# Mutations in a minibinder against a Vibrio nereis DUF7691 domain-containing protein

The binder covers a largely helical surface of the DUF7691 domain-containing protein from Vibrio nereis, where exposed hydrophobic side chains are bordered by polar and charged ones. The 75-residue minibinder meets it with a helix and several strands.

Target sequence: MSYGIMPYMVNLQNVESCFAVEDEKKKSELMQGAKEFIDDMMMQFGVPVDGIVQAFLDGSIINKSSPFIHWYFIESLIQKYGNMLENEYWYPANIDILYQFKSLKLYDINIEGLEAADDLPTVFVCRNKDLGALLSDTLYYFVDKEMKGEFIFWILLCNKYDKDLVLYYY

Starting binder: MKILFKVKVIQDGKTQEVIFYKKDNRYFFKFKEGGFEMEFDLPDISEERLKKFIKRLKKSLEEAAKEEGIKIEIV

This is the structural model for those sequences.
């Protein structure tokens, strides 16, 4: 079993606005767009999650004992509104060094009632305003040139396109 | 060619160099460490956004240098 980083650039405000959607047309479109996620969760885990998705769109977090379901739904929204970046040197990868990075915040997505996952996925966030500090962390802590270079590339892409950096580990 | 920010980070016998520069009204990033180099073209970035990024980077490097005892040379 191999674990690695799935890196994304995304405007997190677009993702956060999918919680408690007031516009019924937007809500219906998001529910229909979530069909693949719902089917995948059933296929992989045997878990019917359509009620969890509907509640999220309606502004509530249900099934609080299993927060990982919501974090995978959030990843599906990040994929919808953002772009996955290349991860050649970060899959598979050990992520212990990332916990030393002052500019990476765990589960820093603004959704009321949502708690961190107990295990996987692990989610790191660096908002656009902090990307310069994240580059500083990168220069001080990495020893592997290829992993460092790819991480720098992610930072610079997020800066270029005015996006936030989100890292999923699973 | 106009250098917007250049720094050397000297740590444990290795030197890393970061350069932000402007050429032909376009912005660039360059990183060097030993024989490893990368250069990244930053078209369409506003100068204001790039200056904010560089300001935050500089502040963080200076704070880490004090806390970690690492030498930096801003040129």
């Amino acid at each position: 079993m191999s674990y690695g980083i799935m890196p994304y650039m995304v405007n997190l405000q677009n993702v956060e606005s999918c919680f408690a959607v007031e516009d019924e047309k937007k809500k219906s479109e998001l529910m229909q767009g979530a069909k693949e996620f719902i089917d995948d969760m059933m296929m992989q885990f045997g878990v019917p999650v359509d009620g969890i998705v509907q509640a999220f769109l309606d502004g509530s977090i249900i099934n609080k004992s299993s927060p990982f379901i919501h974090w995978y739904f959030i990843e599906s929204l990040i994929q919808k509104y953002g772009n996955m970046l290349e991860n050649e040197y970060w899959y598979p990868a050990n992520i212990d060094i990332l916990y030393q990075f002052k500019s990476l915040k765990l589960y820093d997505i603004n959704i009321e009632g949502l708690e961190a996952a107990d295990d996987l996925p692990t989610v790191f966030v660096c908002r656009n305003k902090d990307l310069g500090a994240l580059l500083s962390d990168t220069l001080y802590y990495f020893v592997d040139k290829e992993m460092k270079g790819e991480f720098i590339f992610w930072i610079l892409l997020c800066n270029k396109y005015d996006k936030d950096l989100v890292l999923y580990y699973y | 060619m106009k250098i917007l920010f250049k720094v050397k980070v000297i740590q444990d016998g290795k030197t890393q160099e970061v350069i932000f520069y402007k050429k032909d009204n376009r912005y660039f990033f360059k990183f060097k460490e030993g024989g490893f180099e990368m250069e990244f073209d930053l078209p369409d970035i506003s100068e204001e956004r790039l200056k904010k990024f560089i300001k935050r980077l500089k502040k963080s490097l200076e704070e880490a240098a004090k806390e970690e005892g690492i030498k930096i040379e801003i040129v």

Residues numbered up to 75 are the binder's, and those above 100 are the target's. All structures and binding effects described here are computed predictions, not measurements. Each design is built on, and compared with, the working design, meaning the best so far.

## Design 1: Q11K, Q16F, F36Y

Mutating Q to K at position 11, Q to F at 16 and F to Y at 36, all in strands, makes the design rank far worse. Q16 hydrogen-bonds to K148 and the L139 backbone, which phenylalanine cannot do. K11 keeps the bond to the Y140 backbone, while Y36 loses G149. The lost polar contacts at 16 are a plausible cause.

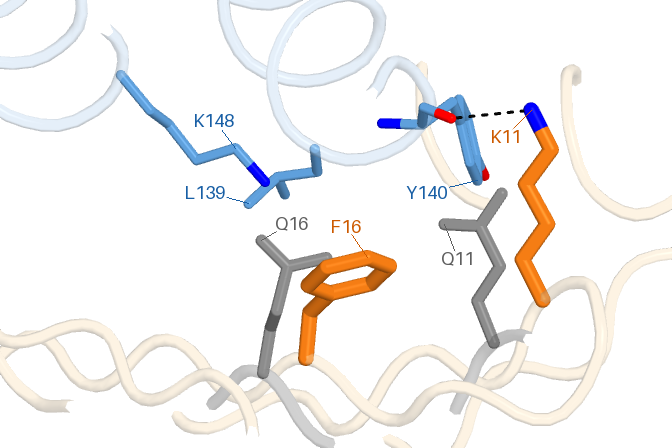
Q16F and Q11K beside target L139, Y140 and K148, with old side chains gray, new ones orange and target residues blue. Here and below, any dashes link polar atoms that lie close in one sampled model; the description keeps to bonds found in a majority of the models.

## Design 2: R56N, I72L

With R to N at position 56 and I to L at 72, the binder is predicted to bind better. On the helix, N56 trades arginine's salt bridge with D130 for hydrogen bonds to the G132 and A133 backbone. A short amide may suit these small residues, which leave the main chain accessible. L72 makes no lasting contact. Both mutations carry forward.

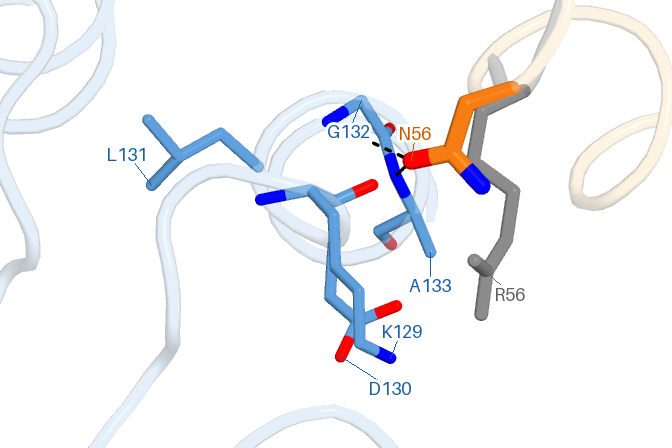
R56N beside target D130, G132 and A133.

## Design 3: R49T, K58E

The helix mutations R to T at position 49 and K to E at 58 give a much lower rank. R49 reaches the N159 backbone and forms a salt bridge with D162, whereas threonine only grazes them. That loss may matter, but so may the charge reversal at 58, away from the target.

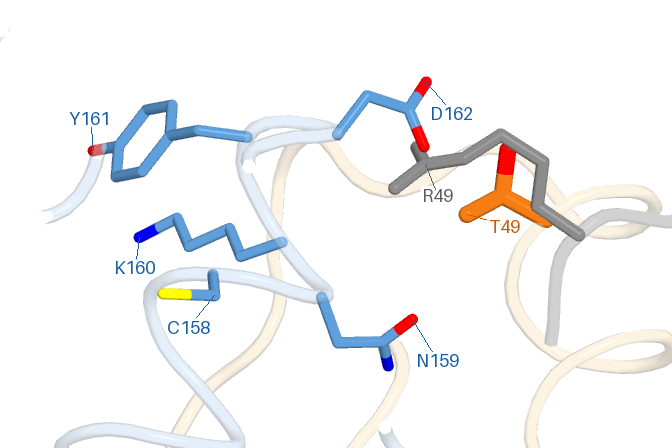
R49T beside target N159, K160 and D162.

## Design 4: V18I, E33K, E68L, I70V

Changing V to I at position 18, E to K at 33, E to L at 68 and I to V at 70 is expected to give a far weaker binder. Strand residue 33 swaps a salt bridge with K148 for like-charge repulsion, the likeliest cause. L68 loses a hydrogen bond to Y140 but still lies against it, and I18 and V70 keep the old contacts.

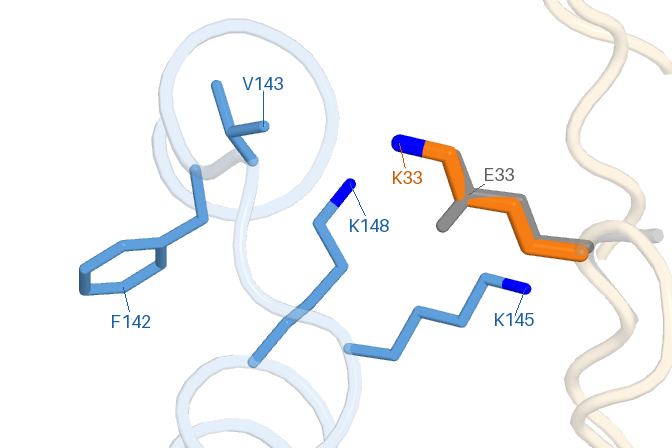
E33K beside target K145 and K148.

## Design 5: F40Y, L61F

After F to Y at position 40 and L to F at 61, the design is much less likely to bind, by the model. Strand residue Y40 hydrogen-bonds to the G149 backbone but leaves L157 and K160. On the helix, F61 spreads onto L139 and Y140, while M38 loses I152 and I45 loses N159. The extra bulk may disturb the overall fit.

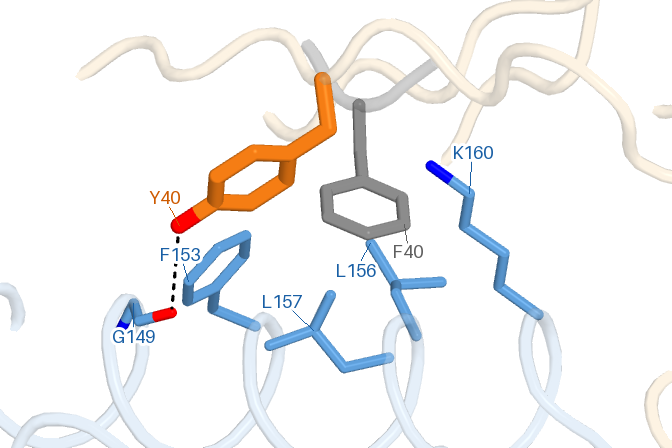
F40Y among target G149, F153, L156, L157 and K160.

## Design 6: V9I, T15I, A64N, E68L

The combination of V to I at position 9, T to I at 15, A to N at 64 and E to L at 68 ranks higher. The larger I9 reaches from its strand to L139 and Y140. On the helix, N64 hydrogen-bonds to S136 and D137 where alanine had no stable contact, and L68 gives up a hydrogen bond to lie against Y140 and Y141. I15 stays off the target. Fuller enclosure of Y140 probably helps, and all four mutations join the working design.

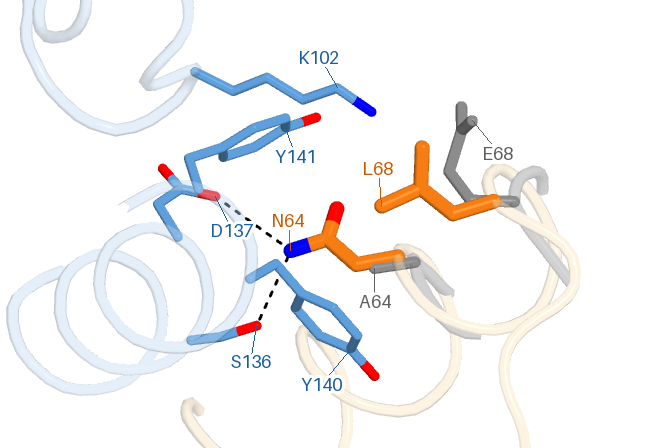
A64N and E68L near target S136, D137, Y140 and Y141.

## Design 7: Q16W, L61M, L72V

Mutating Q to W at position 16, L to M at 61 and L to V at 72 lowers the rank. W16 covers L139 and Y140 but lacks glutamine's hydrogen bonds, and nearby K14 loses its bond to F142. Contacts at 61 and 72 are unchanged, which suggests that aromatic packing is a poor substitute for the amide at 16.

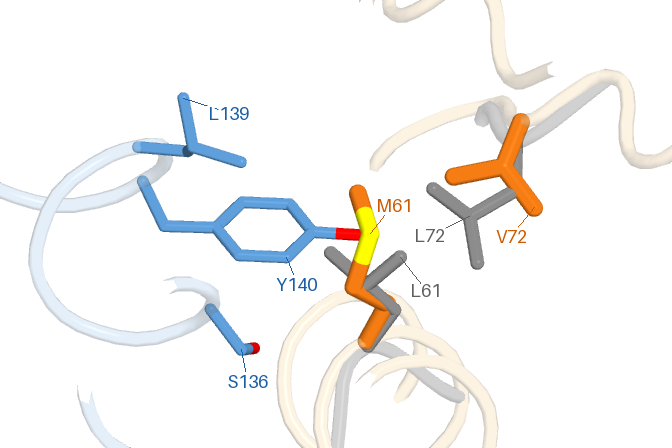
L61M and L72V near target S136, L139 and Y140.

## Design 8: F20Y, F53M, L61N

A design with F to Y at position 20, F to M at 53 and L to N at 61 is predicted to bind worse. From the helix, the F53 ring spans L131, G132, L135, I155 and N159, whereas methionine reaches only L156 and N159. N61 hydrogen-bonds to Y140 but loses leucine's packing, and Y20 stays clear of the target. Thinner hydrophobic coverage is a likely explanation.

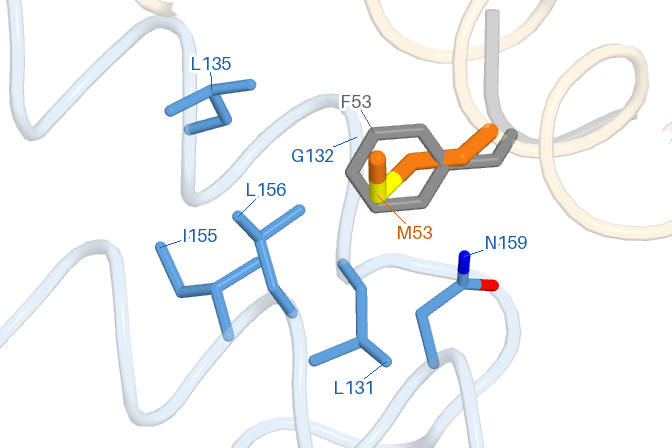
F53M among target L131, L135, I155, L156 and N159.

## Design 9: F40V, R49T

Pairing F to V at position 40 with R to T at 49 leaves the rank about the same. V40 holds F153 and L156 but not L157 or K160, and T49 loses arginine's bonds to the target backbone. The contacts do not explain this tolerance. R49 lacks its D162 salt bridge in this working design, so it may have less to lose than in design 3, or position 58 may account for that earlier drop. Neither mutation is kept.

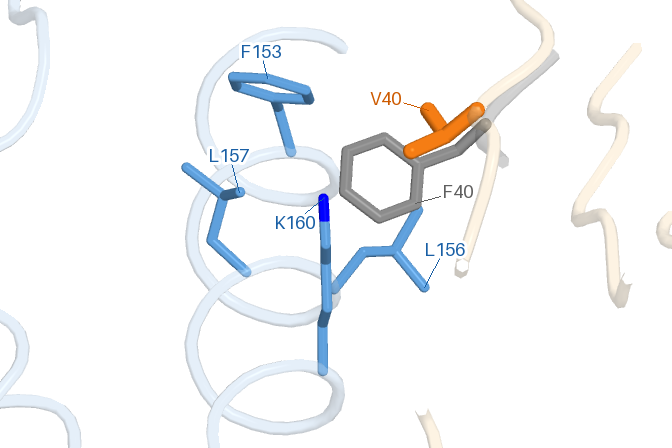
F40V beside target F153, L156, L157 and K160.

## Design 10: N25G, V75F

N to G at position 25 and V to F at 75 make little difference to predicted binding. Both lie in loops that do not engage the target before or after, and the working design stands.

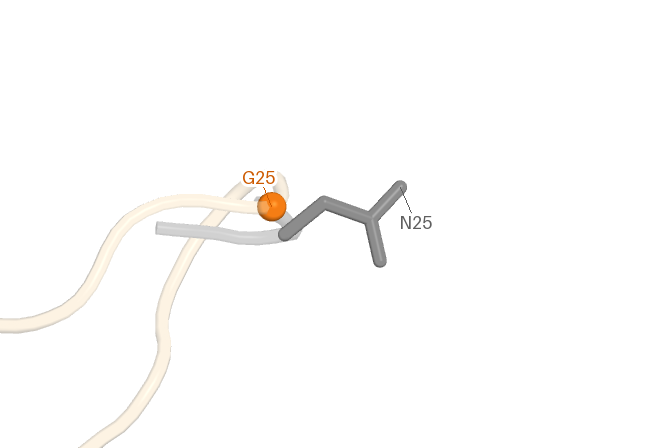
N25G, with no target residue near enough to draw.

## Design 11: M38Q, P43G, K52R

With M to Q at position 38, P to G at 43 and K to R at 52, the design is expected to be a stronger binder. Strand residue Q38 exchanges contact with I152 for a hydrogen bond to the G149 backbone. G43 largely releases K160, which gains a backbone hydrogen bond with D41, perhaps because removing proline frees the strand. R52 remains off the interface. No mutation can be credited alone, and all three carry forward.

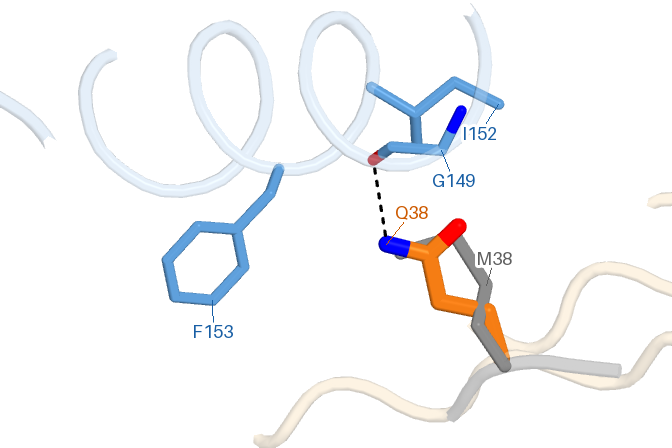
M38Q beside target G149, I152 and F153.

## Design 12: F31H, F40Q, L61E

Changing F to H at position 31, F to Q at 40 and L to E at 61 makes binding less likely, by the model. Strand residue H31 retains I152 but loses L139 and K148, and Q40 loses L157 and K160. E61 adds a hydrogen bond to Y140, yet polar groups probably pay a price for shedding water against this hydrophobic surface.

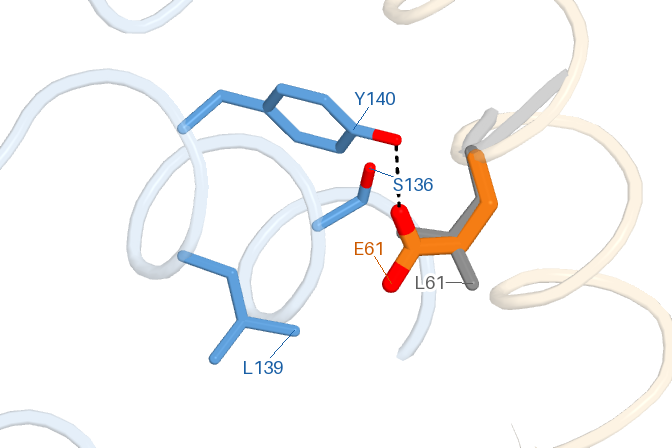
L61E beside target S136, L139 and Y140.

## Design 13: I9L, Q11I, S60E, L61V

The design carrying I to L at position 9, Q to I at 11, S to E at 60 and L to V at 61 ranks worse. L9 and V61 keep the same partners. I11 cannot hydrogen-bond to the Y140 backbone as glutamine does, and helix residue E60 loses serine's side-chain bond to S136. These polar losses may explain the drop.

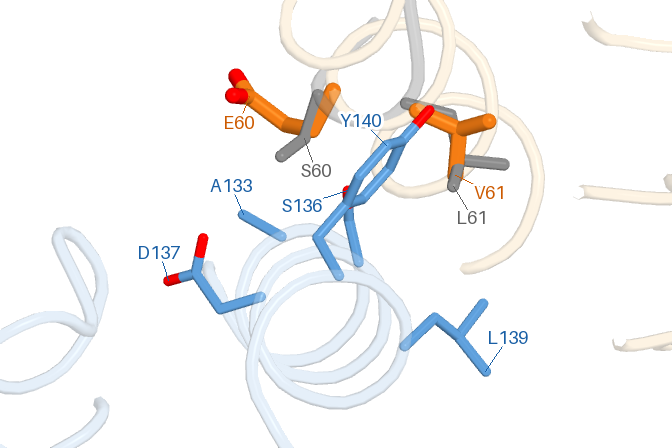
L61V and S60E near target A133, S136, D137 and Y140.

## Design 14: F31L, Q38M, N64G

After F to L at position 31, Q to M at 38 and N to G at 64, predicted binding is essentially level. L31 keeps only L139, and G64 forfeits the bonds to S136 and D137. M38 leaves G149 for I152 and F153, hydrophobic packing that may offset the losses. The mutations are not retained.

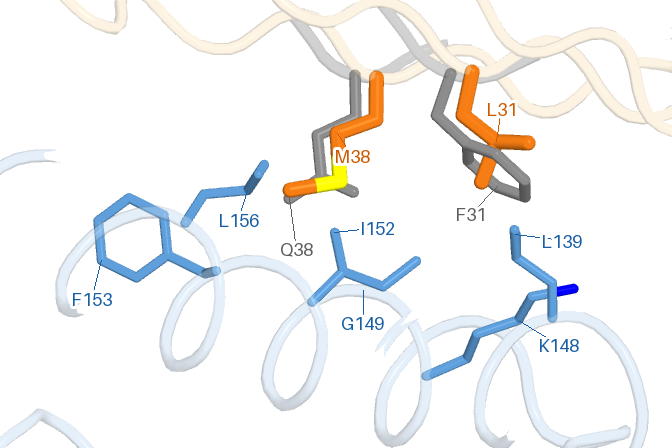
Q38M and F31L near target L139, G149, I152 and F153.

## Design 15: F40L, F53Y, L61A

F to L at position 40, F to Y at 53 and L to A at 61 yield what is expected to be a weaker binder. L40 falls short of L157 and K160, Y53 loses I155, and A61 keeps its backbone bonds without packing against S136 or Y140. Each mutation reduces coverage, so any could contribute.

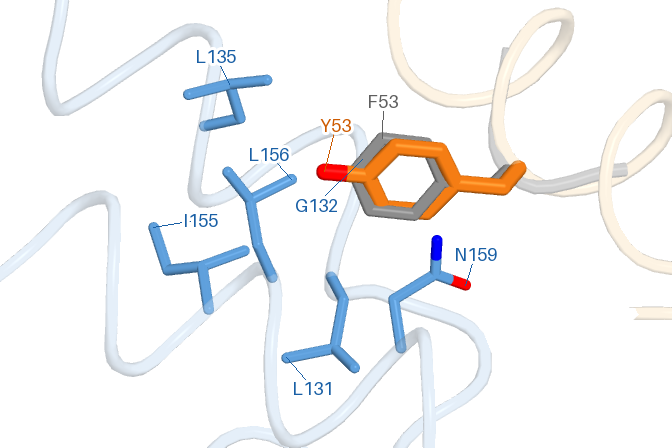
F53Y among target L131, G132, L135, I155 and N159.

## Design 16: Q38E, N56M, L57R

Mutating Q to E at position 38, N to M at 56 and L to R at 57 makes the design rank far lower. The model cannot place this binder reliably, so its contacts are unknown. In the working design, L57 nestles against G132, L135 and S136, where a long, charged arginine would probably fit poorly. Methionine also lacks the amide of N56.

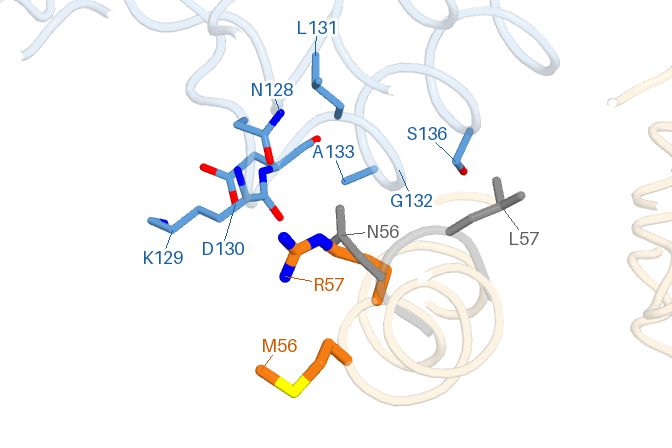
L57R and N56M laid onto the working design's pose, near target D130, G132, A133 and S136.

## The final design

Design 11 is the best overall, combining its own mutations with those of designs 2 and 6. It ranks far better than the start, and its interface is predicted with confidence.

Final binder: MKILFKVKIIQDGKIQEVIFYKKDNRYFFKFKEGGFEQEFDLGDISEERLKRFIKNLKKSLEENAKELGIKLEIV

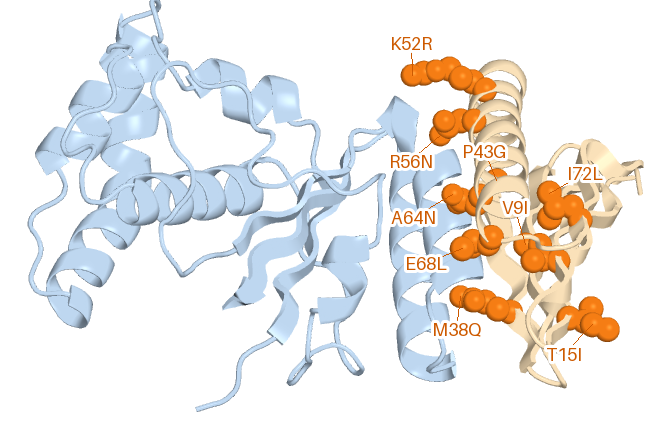
The final complex, with the target pale blue, the binder pale orange and side chains that differ from the start as orange spheres.

## What this target wants from a binder

The predictions favor a hydrophobic center: F53 and L57 around target L135, F29, F31 and F40 along the helix bearing I152 and L156, and I9, V18, L61 and L68 around L139 and Y140. Beside it they favor amides that reach the target backbone, at 11, 16 and 56, and an acid at 33 facing K148. R49 pairs with D162, though it is dispensable in one combination. Position 38 accepts glutamine or methionine, and L31, V40 and G64 are tolerated in the settings tried.

Because mutations come in groups, individual effects remain inferences. With that caution, the predictions argue against aromatics at 16, positive charge at 33 or 57, extra bulk at 40 and 61 together, and polar or undersized replacements that reduce packing at 53 and 61.